Designing a minibinder against a Clostridium rubrerythrin domain

The target is a rubrerythrin diiron-binding domain-containing protein from Clostridium.

Target sequence: MYKLTDLIDKIIKIEELGAELYIKKSEGLEGQENIKILAKALASQERKHIKIYEDFRENIMNCEDIDVEFDIYDKASKLVYEFMHLSVSKEIHEVKDLLDLAIGFEKDYLGLVKRIRGLFVSAPNDMETNNYKLLTVIISQEEEHVRDLESVLKKINTNM

Starting binder: DDYRRKLRRLADDEDFADDEDGEEYSAVAIILLSFLANSDDDDDEDLEEIIDEFLDAFERRRR

Predicted starting complex, target first:
């Protein structure tokens, strides 16, 4: 039997891919200490998001676990797999490049979670379930994160 | 905490007049200040260590 909590855990763990991506892109940038420091800061923010979502999952789902129909689980798992295997070719030469990469990653992640949430909706009552509400919390938090990063990028562009 | 004051000073770009990397330090300071502002009143030890690393890097470069 496929469990909703297994799928949600996969979605939350994708934030670790973001943290690893930023560190990986900063590797080998000798003399670019600012970019390496920013990569660590971005990775730290992703780890904070992971903890927030794990705590929220524990408080909302209460160890209750819902079977997910195979077709829905299969479609959602395929979306996660395709996301995890996307190639990132952006080269990082300055701080702004890494910030742009982070914004792009968060927007792609947001799109993934919205698509997965949509798989659970066949009728209006489906939007009142705890699984839909948890995914909605993730979406709302990531929308705020994107807005915060874009605001910072705007400040940097204005001051530069 | 004193981190906000130190980061604000770097963000204002006044200390970077003849440093080609000065804009990069100002940009990182702006980003770190935003992350710090979004932190709760609790200590984020990871972020504080990263800010210390940044400030140390800036001081080494000025010397």
């Amino acid at each position: 039997m496929y469990k909703l909590t297994d799928l949600i855990d996969k979605i939350i763990k994708i934030e670790e891919l973001g943290a690893e991506l930023y560190i990986k892109k900063s590797e080998g940038l000798e003399g670019q200490e600012n970019i390496k420091i920013l990569a660590k800061a971005l990775a730290s923010q992703e780890r904070k998001h992971i903890k927030i979502y794990e705590d929220f999952r524990e408080n909302i789902m209460n160890c209750e676990d819902i079977d997910v129909e195979f077709d829905i689980y299969d479609k959602a798992s395929k979306l996660v797999y395709e996301f995890m295997h996307l190639s990132v070719s952006k080269e990082i030469h300055e701080v702004k490049d890494l910030l742009d990469l982070a914004i792009g990653f968060e927007k792609d992640y947001l799109g993934l979670v919205k698509r997965i949430r949509g798989l659970f909706v066949s009728a209006p009552n489906d939007m009142e379930t705890n699984n839909y509400k948890l995914l909605t919390v993730i979406i709302s938090q990531e929308e705020e994160h994107v807005r915060d990063l874009e605001s910072v990028l705007k400040k940097i562009n204005t001051n530069m | 905490d004193d981190y906000r004051r130190k980061l604000r000073r770097l963000a204002d770009d006044e200390d970077f007049a003849d440093d080609e990397d000065g804009e990069e330090y100002s940009a990182v300071a702006i980003i770190l200040l935003s992350f710090l502002a979004n932190s709760d009143d609790d200590d984020d030890e990871d972020l504080e260590e990263i800010i210390d690393e940044f400030l140390d890097a800036f001081e080494r470069r000025r010397r």

Every structure and effect described here comes from computer prediction, not measurement.

What is the expected binding outcome of Ile31Leu and Phe35Arg in the binder's second helix?

Prediction: Probably much weaker binding, so the starting design remains the template, the best so far. Ile31 rests against target Leu38, Val152 and Ile156, whereas leucine reaches only target Leu149. Phe35 lies against target Ala41, Leu42, Gln45 and Leu149; arginine keeps Gln45 and hydrogen-bonds to target His145, apparently a poor exchange for hydrophobic packing.

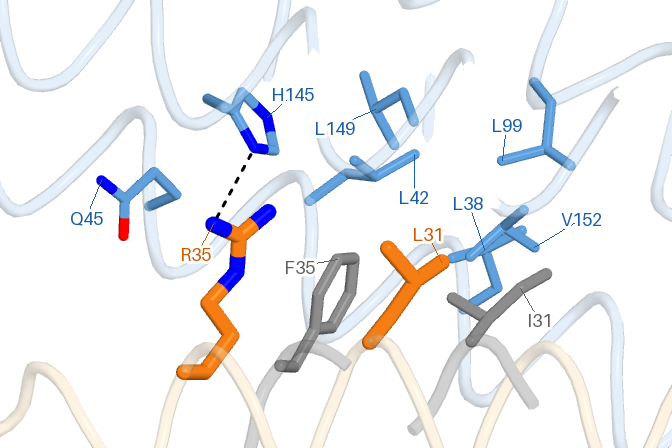
Ile31Leu and Phe35Arg near target Leu38, Leu42, His145 and Leu149, with old side chains gray, new ones orange and target residues blue. Here and below, any dashes link polar atoms that lie close in one sampled model; only those that persist from model to model count as bonds in the text.

How do Ile31Val and Asn38Arg affect binding strength?

Prediction: It is essentially unaffected, and the template stays. Valine, branched like isoleucine but shorter, retains target Leu38 and Val152 and loses Ile156. Arg38 turns a hydrogen bond with target Asp148 into a salt bridge. The effects may be small or may cancel.

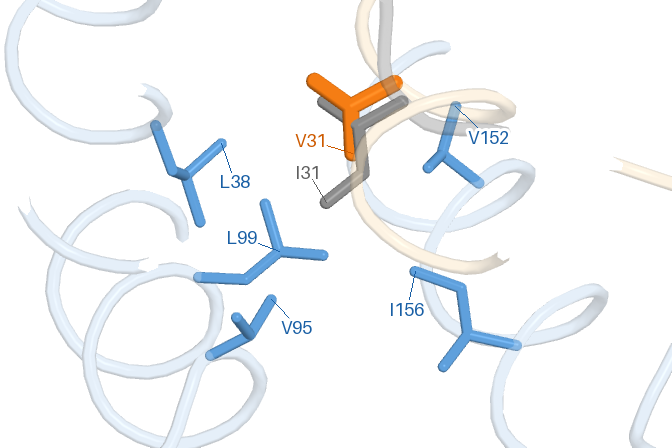
Ile31Val near target Leu38, Val152 and Ile156.

Does binding get better or worse with Glu24Leu and Leu32Val?

Prediction: Far worse, most likely. Glu24 touches target Val95 and hydrogen-bonds to its backbone, which a leucine side chain cannot do, while Leu32 only grazes target Ala41. The variant has no reliably modelled placement, so the cause is uncertain.

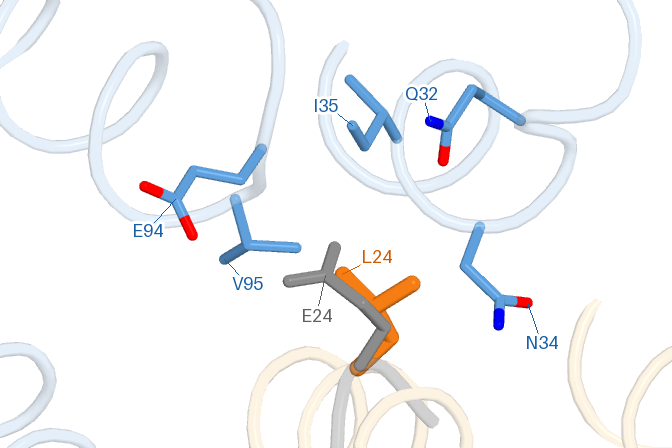
Glu24Leu near target Asn34, Glu94 and Val95.

What should we expect from Phe35Arg with Ala37Glu?

Prediction: Probably diminished binding. Arg35 hydrogen-bonds to target Gln45, His145 and the Ala41 backbone but gives up target Leu42 and Leu149. Binder position 37 makes no lasting contact either way, so suspicion falls on the loss of phenylalanine's nonpolar ring.

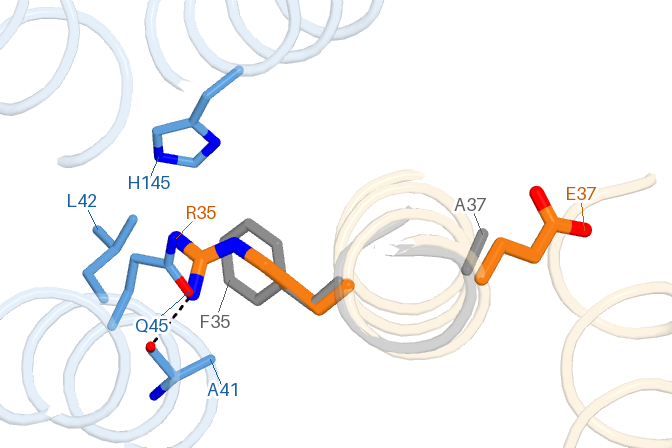
Phe35Arg and Ala37Glu with target Ala41, Leu42, Gln45 and His145, the old binder overlaid on the new pose.

What is the impact of Asp1Ser and Glu23Arg?

Prediction: Binding strength increases, and this variant becomes the template. Binder position 1 has no stable contact, and position 23, in the second helix, only brushes target Met160 before and after. Both replacements make a very acidic binder less negative, but the contacts do not explain the gain.

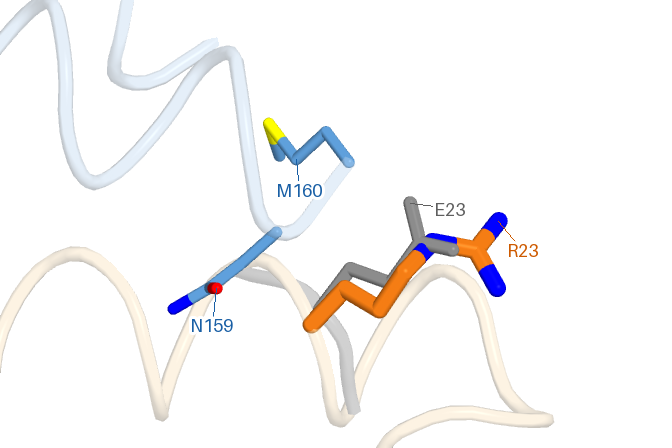
Glu23Arg near target Asn159 and Met160.

Do Glu24Asp and Tyr25Asn tend to improve or spoil binding?

Prediction: They tend to spoil it. The shorter Asp24 loses the hydrogen bond to the target's Val95 backbone yet stays near the like charge of target Glu94. Asn25 hydrogen-bonds to target Asn34, where tyrosine lay against it. Lost reach or lost aromatic surface could be responsible.

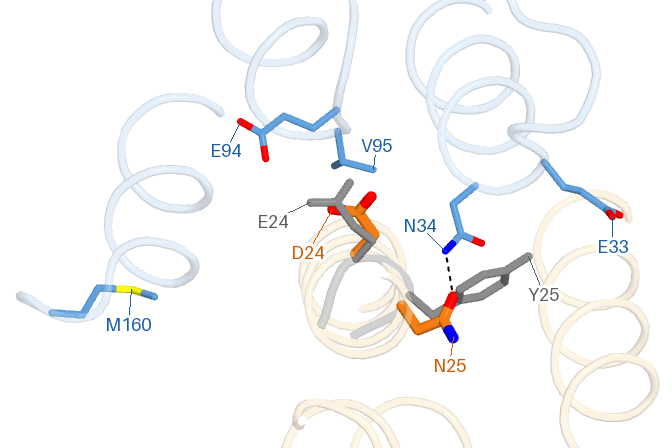
Glu24Asp and Tyr25Asn near target Asn34, Glu94 and Val95.

What outcome is expected from Ile31Gln, Leu32Gln, Leu47Thr and Arg61Val?

Prediction: Probably greatly diminished binding, with no dependable pose. Of the original residues, only Ile31 has substantial contacts, with target Leu38, Val152 and Ile156. A polar amide in that hydrophobic patch is a plausible cause, though it is not tested alone.

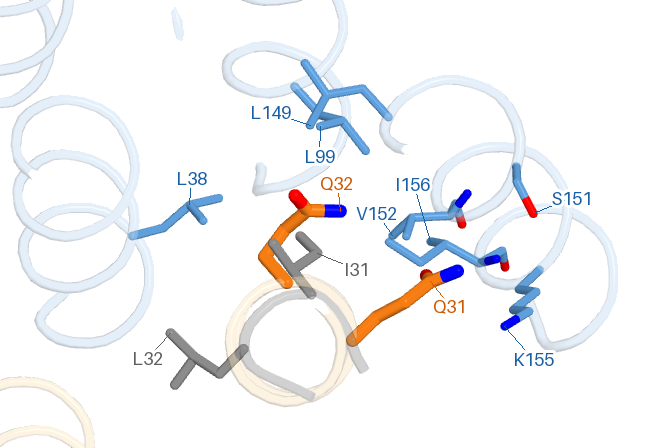
Ile31Gln and Leu32Gln overlaid on the earlier pose, near target Leu38, Val152 and Ile156.

How does binding strength respond to Ser26Ile, Ala27Ile, Ile30Asp and Ile31Val?

Prediction: It hardly moves, and the template stays. Ile26 makes no lasting contact, and Ile27 touches target Val95 and Ile156 as alanine does. Asp30 adds a salt bridge to target Lys155, suggesting that this position accepts charge, while Val31 again keeps target Leu38 and Val152.

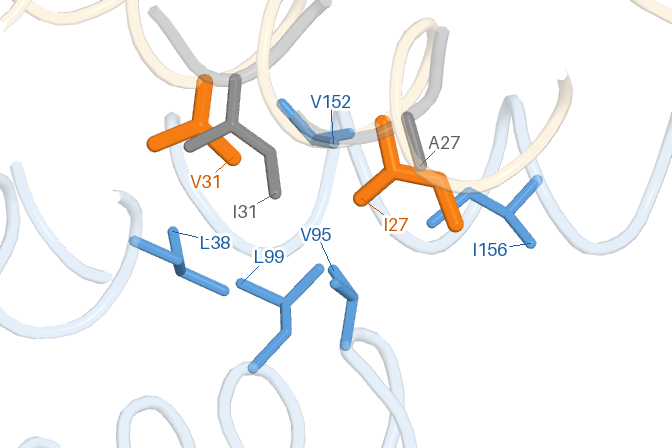
Ile31Val and Ala27Ile near target Leu38, Val95, Val152 and Ile156.

Is binding better or worse with Phe35Ser and Ile50Asn?

Prediction: Worse, most likely. Ser35 trades the ring's packing for a hydrogen bond to target Gln45. In the third helix, Ile50 sits against target Lys40 and Ala41; asparagine loses Ala41 and bonds to the target's Ile37 backbone. The binder shifts, perhaps because small polar groups anchor it less well.

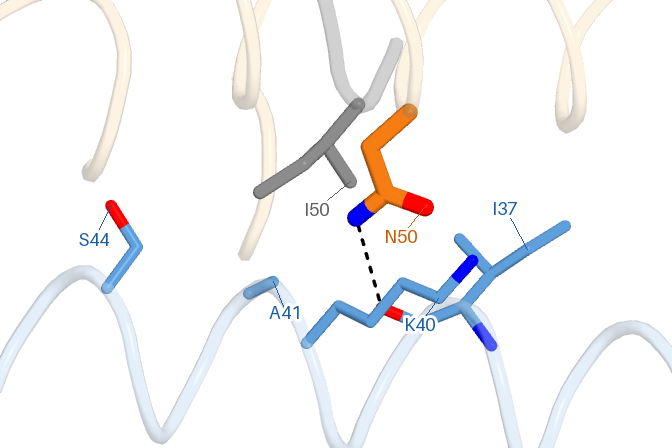
Ile50Asn near target Ile37, Lys40 and Ala41.

What do we expect of Tyr25Ser, Val28Ser, Ser34Val and Asp40Glu?

Prediction: Probably a large loss of binding, with no trustworthy placement. Tyr25 and Val28 both cover target Asn34, and Val28 also meets target Val95, so serines may leave this end of the interface underfilled. Binder Ser34 and Asp40 have little or no contact to lose.

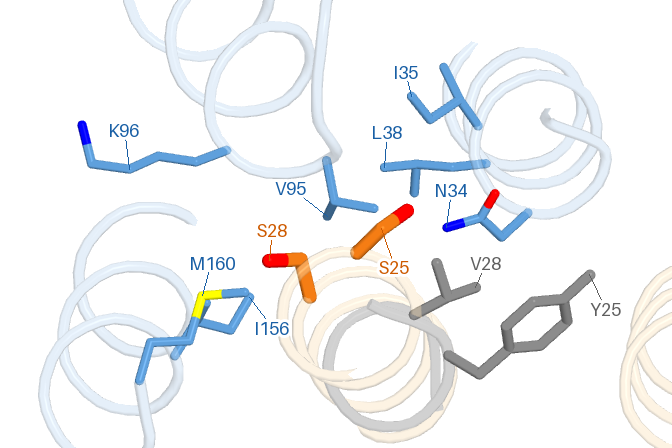
Val28Ser and Tyr25Ser overlaid on the earlier pose, near target Asn34, Leu38 and Val95.

What impact do Ala27Ile and Asn38Arg have?

Prediction: Binding strength is about the same, so neither is kept. Ile27 keeps alanine's partners, and Arg38 forms salt bridges with target Glu144 and Asp148. Binder Ile31 loses target Ile156 but gains Leu99. Attractive charge pairs need not bring a net gain, possibly because water competes for them.

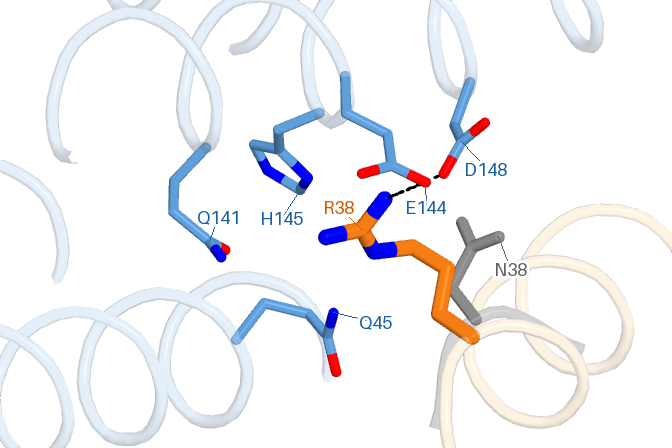
Asn38Arg near target Glu144 and Asp148.

Do Glu24Lys, Tyr25Met, Ile30Pro and Asp40Leu help or harm binding?

Prediction: They tend to harm it severely. The binder moves, and no replaced position holds a lasting contact; positions 24, 25 and 30 lose target Val95, Asn34 and Lys155 respectively. Proline lacks a backbone amide hydrogen and may distort the second helix, though the other replacements could contribute.

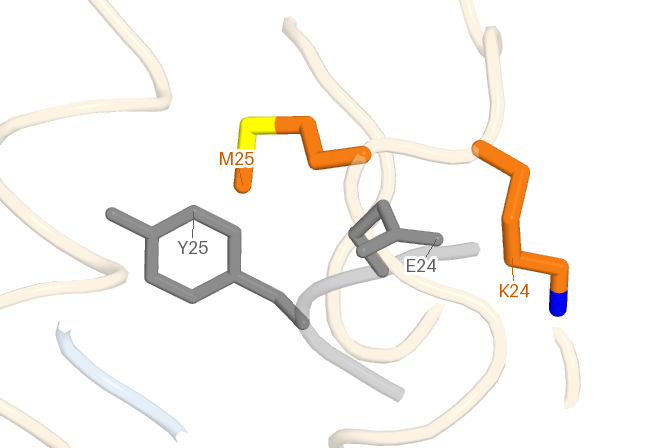
Glu24Lys and Tyr25Met, the old binder overlaid on the new pose, with no target residue near enough to draw.

What is the likely outcome of Asp44Glu, Leu47Trp, Ile50Glu and Phe54Val?

Prediction: Probably much weaker binding. Glu44, in a loop, loses the salt bridge to target Lys48, while Trp47 gains contacts with target Ala41, Gln45 and Lys48. Glu50 and Val54 keep their partners, but one puts charge against target Ala41 and the other offers less surface to target Ile37. Keeping a partner may not mean keeping the fit.

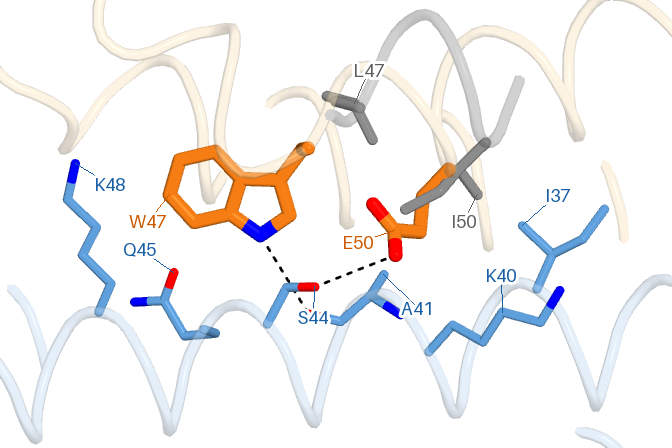
Ile50Glu and Leu47Trp near target Lys40, Ala41, Gln45 and Lys48.

How do Leu10Ile, Tyr25Phe, Ile30Asp and Ala57Asn affect binding strength?

Prediction: It is roughly unchanged, and the template stays. Phe25 still lies against target Asn34, suggesting that the tyrosine hydroxyl is dispensable. Asp30 again pairs with target Lys155, Asn57 hydrogen-bonds to target Asn34, and Ile10 makes no lasting contact. Binder Glu24 switches its hydrogen bond from target Val95 to Asn34.

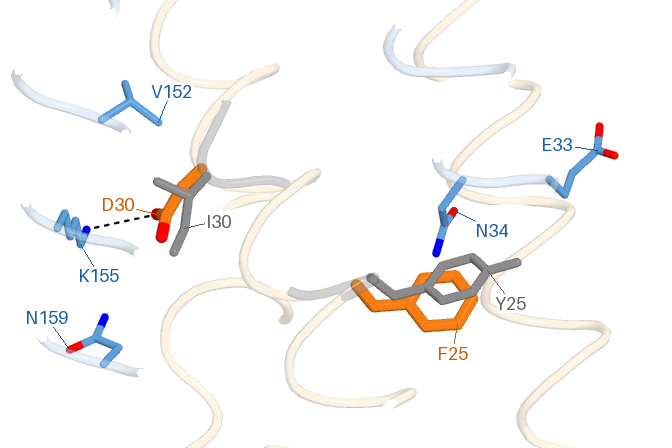
Ile30Asp and Tyr25Phe near target Asn34, Val152 and Lys155.

Does binding get better or worse with Leu32Ala and Asp46Glu?

Prediction: Worse, most likely. Glu46 gains a salt bridge to target Arg47, while Ala32 loses only a glancing touch on target Ala41. These contacts do not explain the decline. Leu32 may support the binder's own fold, since binder Val28 and Ile31 also slip from target Val95 and Ile156 respectively.

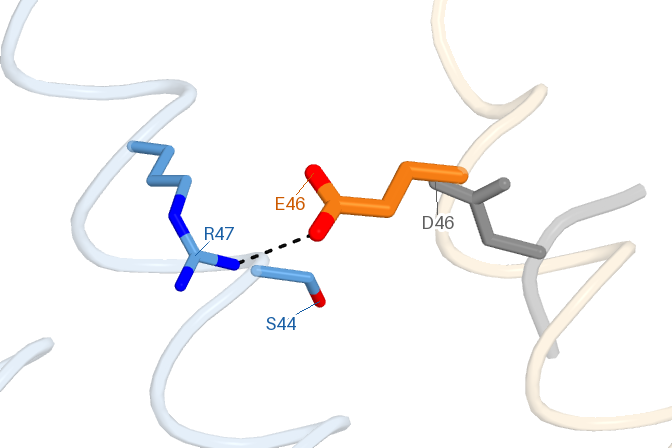
Asp46Glu near target Ser44 and Arg47.

What can we expect from Leu32Phe, Phe35Lys, Asn38Asp and Asp44Glu?

Prediction: Probably far weaker binding. Phe32 settles against target Ala41, but Lys35 retains only target Gln45 among phenylalanine's partners. Asp38 brings a like charge beside target Asp148, and Glu44 again loses target Lys48. Poorer packing and poorer charge matching may add up.

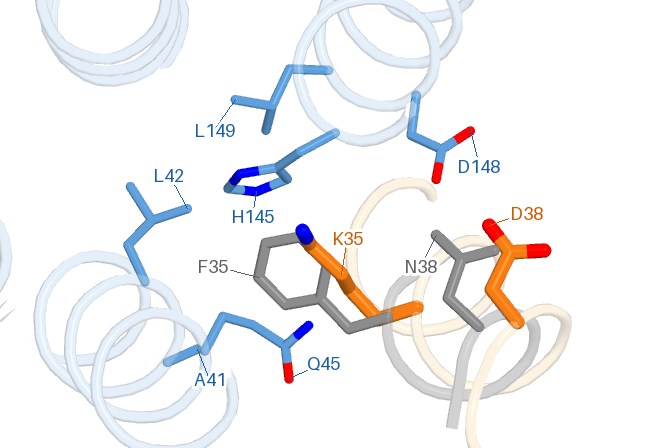
Phe35Lys and Asn38Asp near target Leu42, Gln45, Asp148 and Leu149.

What is the impact of Ser34Thr, Asn38Arg, Ala57Asn and Arg61Tyr?

Prediction: Binding strength increases, and this variant becomes the template. With its extra methyl group, Thr34 rests against target Asp148 and Val152, which serine only skims. Arg38 pairs with target Glu144 and Asp148, while Asn57 and Tyr61 make little or no contact. Arg38 and Asn57 also appear in neutral trials, making Thr34 an appealing explanation, but no trial isolates it.

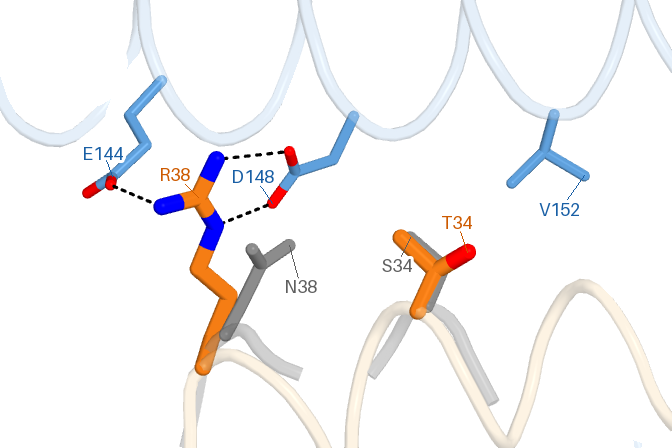
Asn38Arg and Ser34Thr near target Glu144, Asp148 and Val152.

The best design overall carries Asp1Ser, Glu23Arg, Ser34Thr, Asn38Arg, Ala57Asn and Arg61Tyr. Its interface is modelled with confidence, and it is predicted to bind better than the starting design.

Final binder: SDYRRKLRRLADDEDFADDEDGREYSAVAIILLTFLARSDDDDDEDLEEIIDEFLDNFERYRR

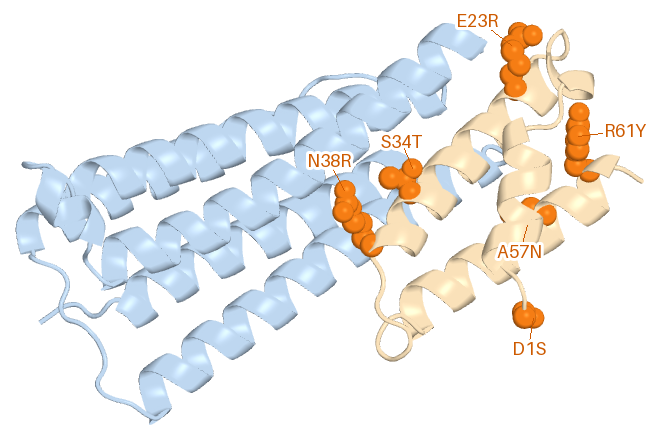
The final complex, with the target pale blue, the binder pale orange and side chains that differ from the start as orange spheres.

What, then, does this target want? The predictions favor a hydrophobic face on the binder's second helix: phenylalanine at 35 against target Ala41, Leu42 and Leu149, isoleucine or valine at 31 against target Leu38 and Val152, and valine at 28 with an aromatic ring at 25 over target Asn34. They favor keeping Leu32, along with Ile50 and Phe54 in the third helix, against target Ala41 and Ile37 respectively.

Around that core, they favor binder Glu24 for hydrogen bonding and Asp44 opposite target Lys48, and the best design places Thr34 and Arg38 beside target Asp148. Binder positions 27 and 30 are more forgiving, accepting isoleucine and aspartate respectively.

With the caution that every trial combines replacements, the predictions argue against polar or charged side chains at binder positions 28, 31, 35 and 50, an acid at 38, and proline within the second helix. New hydrogen bonds do not appear to repay lost hydrophobic packing.